The target is profilin from Tritrichomonas foetus.

Target sequence: MSWVAYLAPIEQVSAGSAIISQQGAHCGHKGDWKANQAEEVNYANIFKNPSSYAGQSLTFGGKKFMVNRALDDMVMAQAGKEGVILQKSKTVIVCAHYVEGQVAGNVSARVDLVVRQLVDNGC

Starting nanobody, numbered sequentially along its chain: QVQLVESGGGSVQAGGSLRLSCVASGDTYGIAQIGWFRQAPGKEREGVAALHVLLDIPYYADSVKGRFTVSLDNAKNTVYLQMNSLKPEDTALYYCAAPKKAPKDWSDPEAYAYWGQGTQVTVSA

All structures and binding effects described here are computed predictions rather than measurements.

In the starting binder, Gly30 hydrogen-bonds through its backbone to the target's Tyr6 and Asn121, while His52 and Ala102 also bond to Asn121. Does combining G30L, H52F and A102R help or hurt?

Prediction: Hurts, so the starting design remains the current lead. No reliable binding pose emerges. Phenylalanine cannot make histidine's side-chain hydrogen bond, which may contribute, but no swap is tested alone.

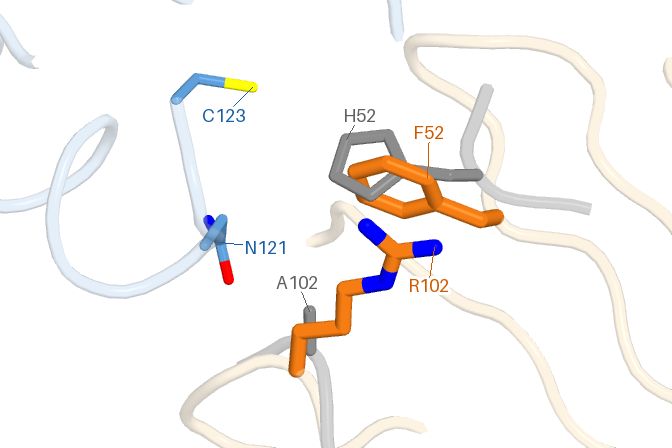
A102R and H52F near the target's Asn121 and Cys123, with old side chains gray, new ones orange and target residues blue. The close-ups each come from a single predicted structure, whose polar contacts are dashed; the text follows the consensus of the predictions, so the two can differ.

The binder's Tyr29, in CDR1, rests against the target's Tyr6, Pro9 and Gln117 and hydrogen-bonds to Gln117. Is my colleague right that Y29W binds more poorly than the current lead?

Prediction: No, it binds far more strongly and becomes the current lead. Trp29 keeps those neighbors, adds Val114 and trades the Gln117 bond for one to Tyr6's backbone. Its larger ring probably covers this helical surface better. The backbones of the binder's Gly30 and Lys100 also gain bonds to Gln117.

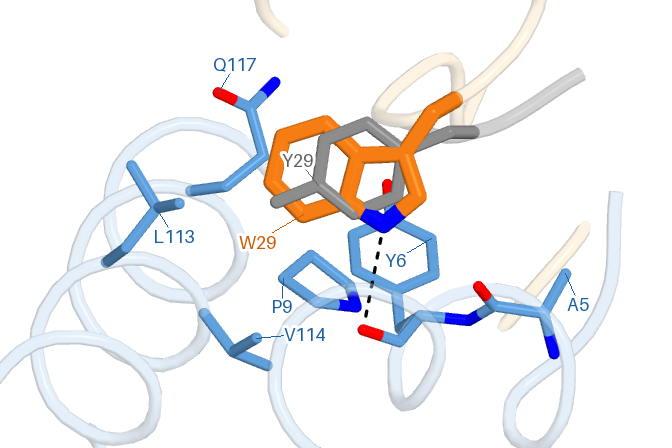
Y29W among the target's Tyr6, Pro9, Val114 and Gln117.

The binder's Val53, in CDR2, touches the target's Met1, and Lys101, in CDR3, lies against its Asp120. Give me a call on V53I with K101R: keep, cut or indifferent?

Prediction: Cut; binding worsens. Both new side chains touch the same partners as before, so the contacts do not explain the loss.

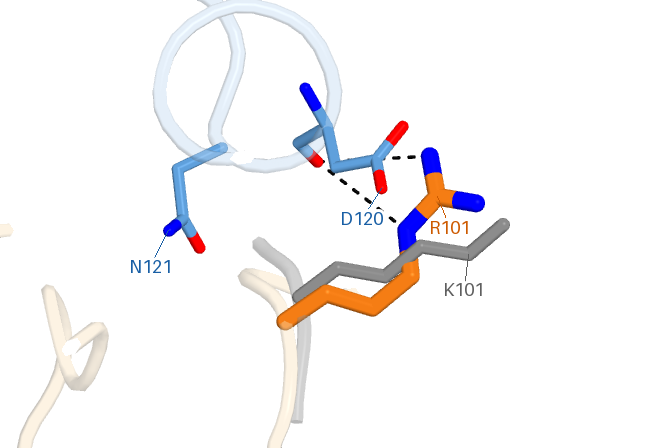
K101R beside the target's Asp120 and Asn121.

In the binder's CDR1, Trp29 covers the target's patch around Tyr6, Gly30 bonds to Tyr6, Gln117 and Asn121, and Ala32 touches Asn121. Does a step with W29Y, G30L and A32S help or hurt?

Prediction: Hurts badly, leaving no dependable pose, and is discarded. Undoing the favorable tryptophan swap probably accounts for part of the loss; the share of the other swaps is unknown.

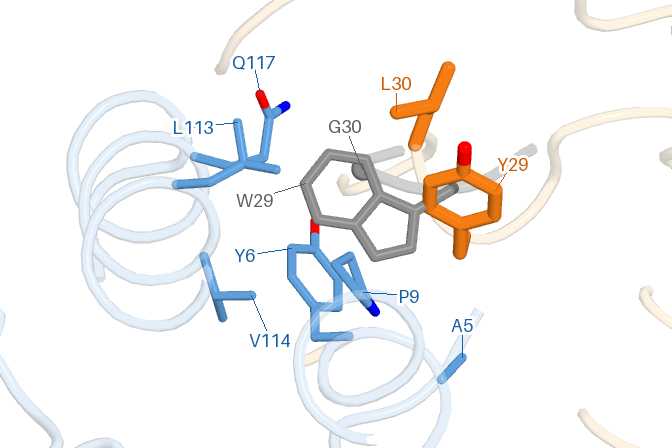
W29Y and G30L overlaid on the earlier design's pose, near the target's Tyr6, Pro9 and Gln117.

Besides Trp29 on its helical patch, the binder has Ile31 grazing the target's Met1 and Tyr6, and Leu54 nestled against Ser2, Trp3, Tyr6 and Cys123. Does W29S with I31V and L54N bind more poorly, as my colleague thinks?

Prediction: Yes, far more poorly, so the current lead stands. The complex has no convincing arrangement. Serine and asparagine are small and polar, and probably leave hydrophobic target surface uncovered.

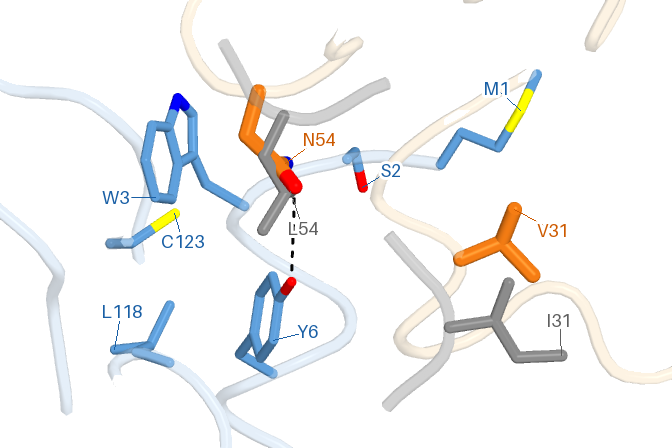
L54N and I31V near the target's Met1, Trp3, Tyr6 and Cys123.

The binder's Ile34 and Val53 flank the target's Met1, and His52 bonds to the backbone of its Asn121. What is your call on I34F, H52L and V53D?

Prediction: Cut; binding worsens sharply, and the pose is uncertain. Possible causes include crowding by phenylalanine, the missing histidine bond and a charge beside the nonpolar methionine.

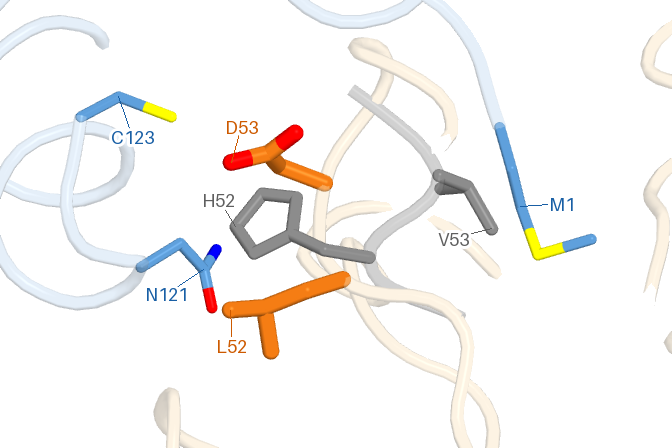
V53D and H52L overlaid on the earlier design's pose, by the target's Met1, Asn121 and Cys123.

The binder's Leu55, in CDR2, leans on Cys123, the target's C-terminal residue. Does L55A help or hurt?

Prediction: Hurts greatly, and Leu55 stays. This swap alone leaves the binder without a well-defined pose. Alanine is probably too short to preserve a small but important hydrophobic contact.

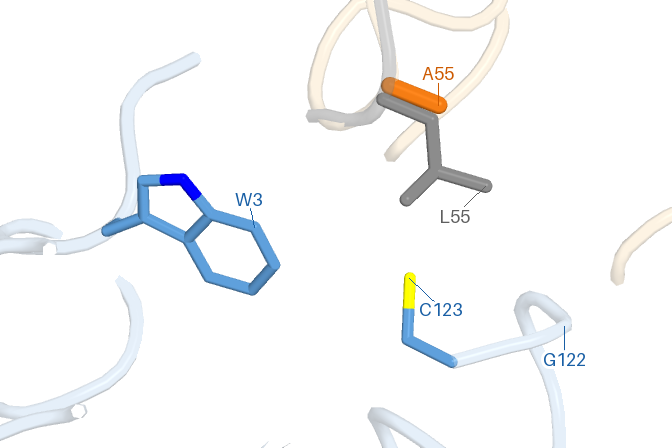
L55A near the target's Trp3, Gly122 and Cys123.

On the binder, Gly30 makes backbone bonds to the target's helices, Leu54 sits by its Trp3 and Tyr6, and Lys101 meets its Asp120. My colleague expects G30R, L54I and K101V together to weaken binding. Do you agree?

Prediction: Yes, the loss is large, and the swaps are dropped. No trustworthy pose is available to interpret. Isoleucine's different branching or the loss of positive charge near Asp120 could matter, as could arginine at 30.

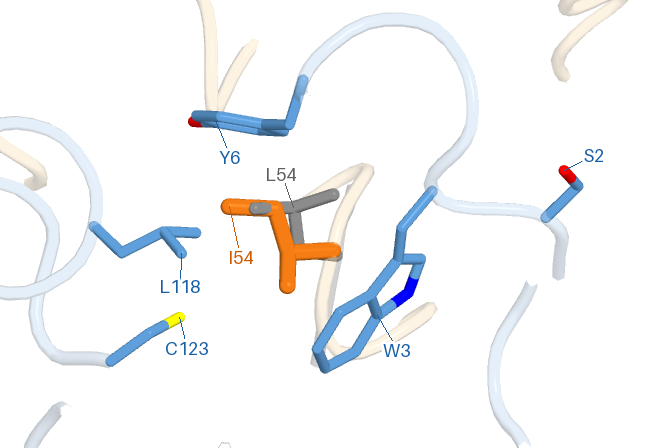
L54I near the target's Ser2, Trp3, Tyr6 and Cys123.

The binder's Gly30 bonds to the target's Tyr6, Gln117 and Asn121, Asp56 has no lasting contact, and Lys100's backbone bonds to Gln117. Keep, cut or indifferent on G30W, D56G and K100R?

Prediction: Keep; binding improves, and all three enter the current lead. Trp30 retains the Tyr6 bond and lies against Gln117, though its other backbone bonds and Trp29's bond to Tyr6 drop out. Arg100 still bonds to Gln117, Gly56 stays clear of the target, and the binder's Ile31 regains contact with Met1. Added aromatic packing may explain the gain, but no swap can be credited individually.

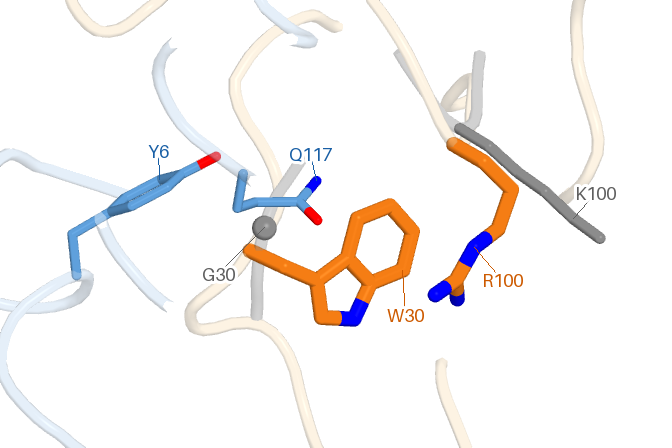
G30W and K100R beside the target's Tyr6 and Gln117.

In the binder's CDR3, Ala102 touches the target's Asn121 and bonds to it through the backbone, while Ala113 has no steady partner. Does A102K with A113D help or hurt?

Prediction: Helps, and both join the current lead. Lys102 keeps the Asn121 contacts and adds a backbone-to-backbone bond with Asp120. The binder's Arg100 gains a backbone bond to Asn121, while Asp113 makes no regular contact. The loop may sit better against the helix end, though either swap could be responsible.

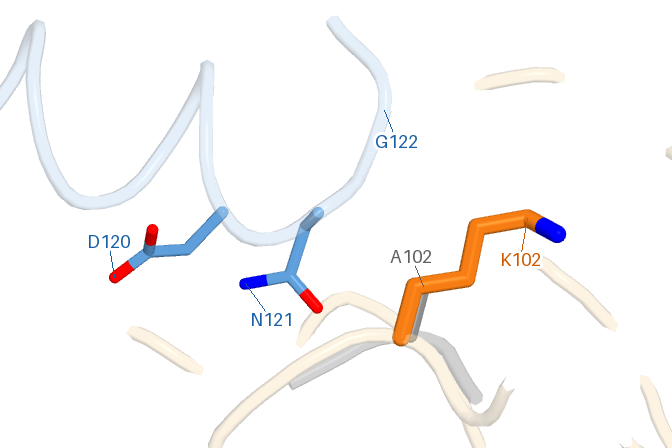
A102K beside the target's Asp120, Asn121 and Gly122.

The binder's Leu54 contacts the target's Ser2, Trp3, Tyr6 and Cys123, and Arg100's backbone bonds to Gln117 and Asn121. Is it true, as my colleague says, that L54A with R100T binds more poorly?

Prediction: Yes, much more poorly, with no credible pose, so neither is kept. Alanine probably leaves a gap by the target's aromatic rings, and threonine may also alter the CDR3 backbone.

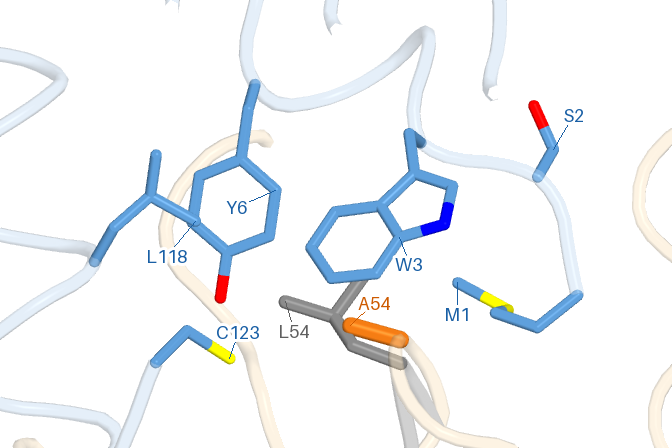
L54A near the target's Ser2, Trp3, Tyr6 and Cys123.

The binder's Trp29 now touches the target's Tyr6, Pro9, Leu113 and Gln117, Leu55 touches Cys123, and Lys101 touches Asp120. What is your call on W29D, L55Q and K101R?

Prediction: Cut; binding falls steeply and no pose is convincing. Putting charged and polar groups at two hydrophobic contacts is a likely cause, although the effects cannot be separated.

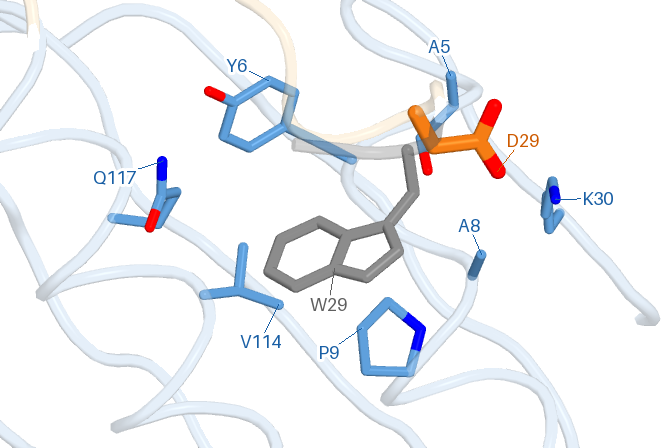
W29D overlaid on the earlier design's pose, near the target's Tyr6, Pro9 and Gln117.

The binder's Ala32 touches the target's Asn121, Val53 touches Met1, and Lys102 bonds to Asp120 and Asn121. Do A32I, V53Y and K102H together help or hurt?

Prediction: They hurt severely and are set aside. The binder's placement becomes uncertain. Bulkier side chains at 32 and 53 may crowd the interface, and histidine at 102 may contribute.

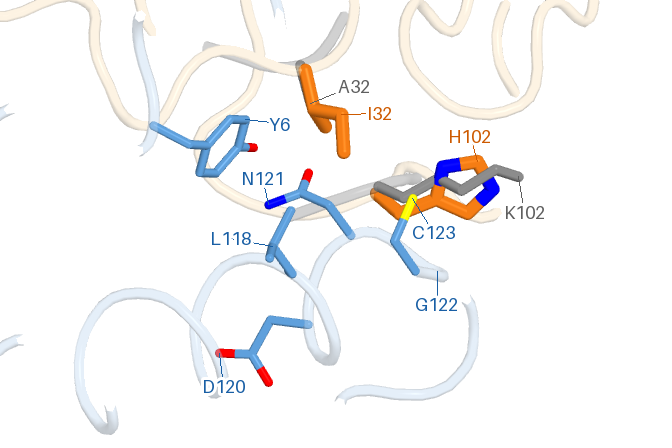
K102H and A32I around the target's Asp120, Asn121 and Gly122.

The binder's Leu55 still rests on the target's Cys123. My colleague thinks L55I binds more poorly than the current lead. What is your opinion?

Prediction: No, binding is comparable, and leucine is retained. Ile55 also reaches Cys123. Alongside the alanine result, this suggests that hydrophobic bulk matters more here than exact shape.

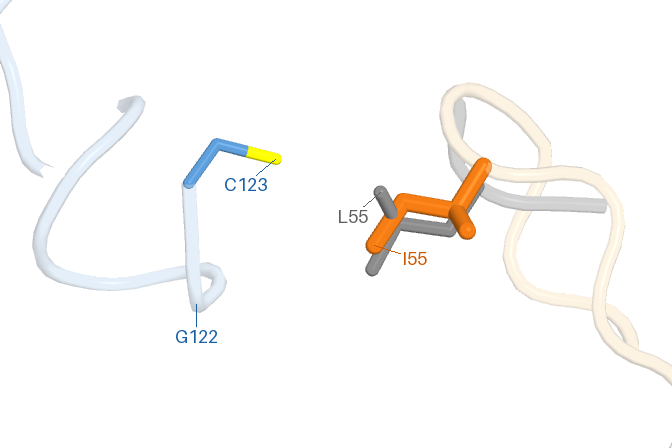
L55I beside the target's Gly122 and Cys123.

The binder's Arg100 bonds through its backbone to the target's Gln117 and Asn121. Keep, cut or indifferent on R100Y?

Prediction: Indifferent; binding is flat, so arginine stays. Tyr100 preserves both bonds and adds packing and a side-chain bond to Gln117, with no net benefit. The backbone probably does the main work, and positive charge appears dispensable here.

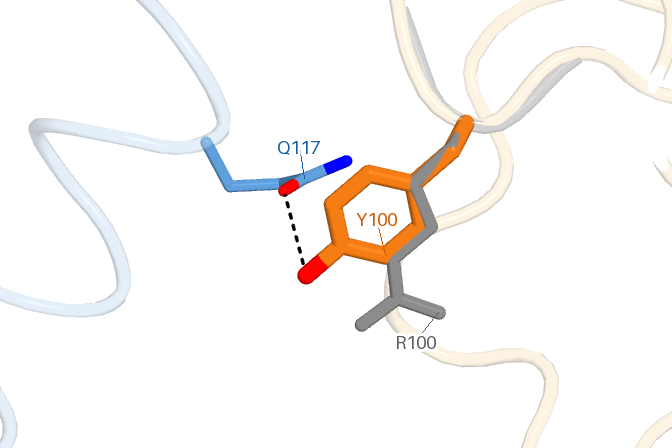
R100Y beside the target's Gln117.

The binder's Leu54 spans the target's Ser2, Trp3, Tyr6 and Cys123, and Lys101 lies against Asp120. Does L54I with K101Y help or hurt?

Prediction: Hurts a great deal, and the current lead stands. Ile54 loses Cys123, while Tyr101 touches Asp120 without a positive charge. The binder's Trp29 also loses the target's Leu113, and Arg100 loses its Asn121 bond, although Trp30 gains one. Either swap may have shifted the fit.

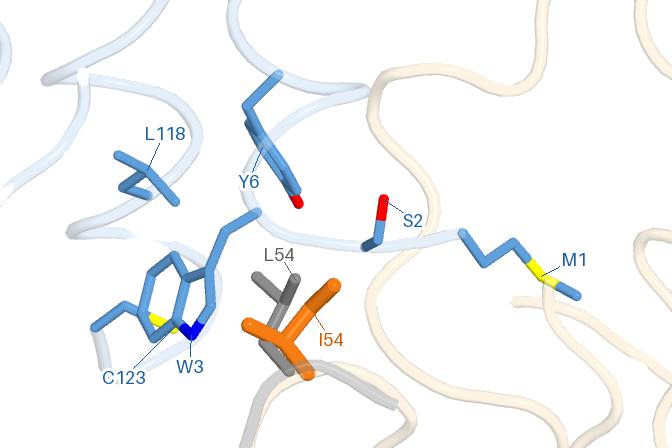
L54I among the target's Ser2, Trp3, Tyr6 and Cys123.

The best design overall carries Y29W, G30W, D56G, K100R, A102K and A113D. It is predicted to bind far better than the start, with a confidently modelled interface.

Its sequence: QVQLVESGGGSVQAGGSLRLSCVASGDTWWIAQIGWFRQAPGKEREGVAALHVLLGIPYYADSVKGRFTVSLDNAKNTVYLQMNSLKPEDTALYYCAAPRKKPKDWSDPEAYDYWGQGTQVTVSA

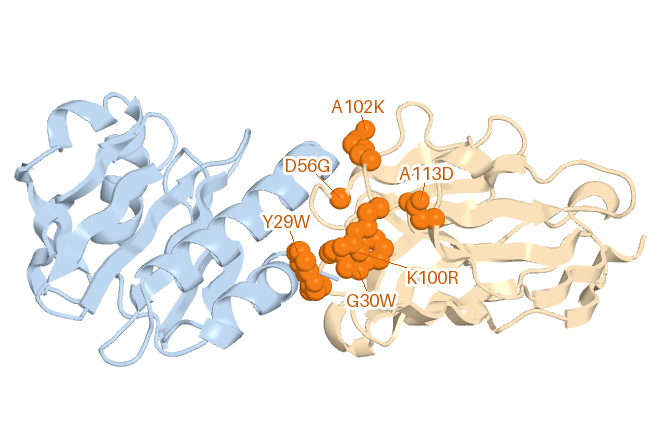
The whole final complex, with the target pale blue, the binder pale orange and side chains that differ from the start as orange spheres.

What does this target want from a binder?

The predictions favor tryptophan at binder position 29, covering the target's Tyr6, Pro9, Leu113 and Gln117, with a second tryptophan fitting at 30. They favor leucine at 54, by the target's Trp3, Tyr6 and Cys123, and leucine or isoleucine at 55. The target's Met1 is held by modest nonpolar binder residues, including Ile31, Ile34 and Val53.

Along the target's Gln117, Asp120 and Asn121, the predictions favor hydrogen bonds from the binder's His52 and CDR3 backbone, with arginine or tyrosine at 100 and lysines at 101 and 102.

They argue against shrinking 29, 54 or 55, making those positions polar, or adding bulk or charge around the target's Met1. Every variant that replaces the binder's His52, Val53, Leu54 or Lys101 is predicted to bind worse, but each carries other swaps, so those preferences are less certain than the ones at 29 and 55.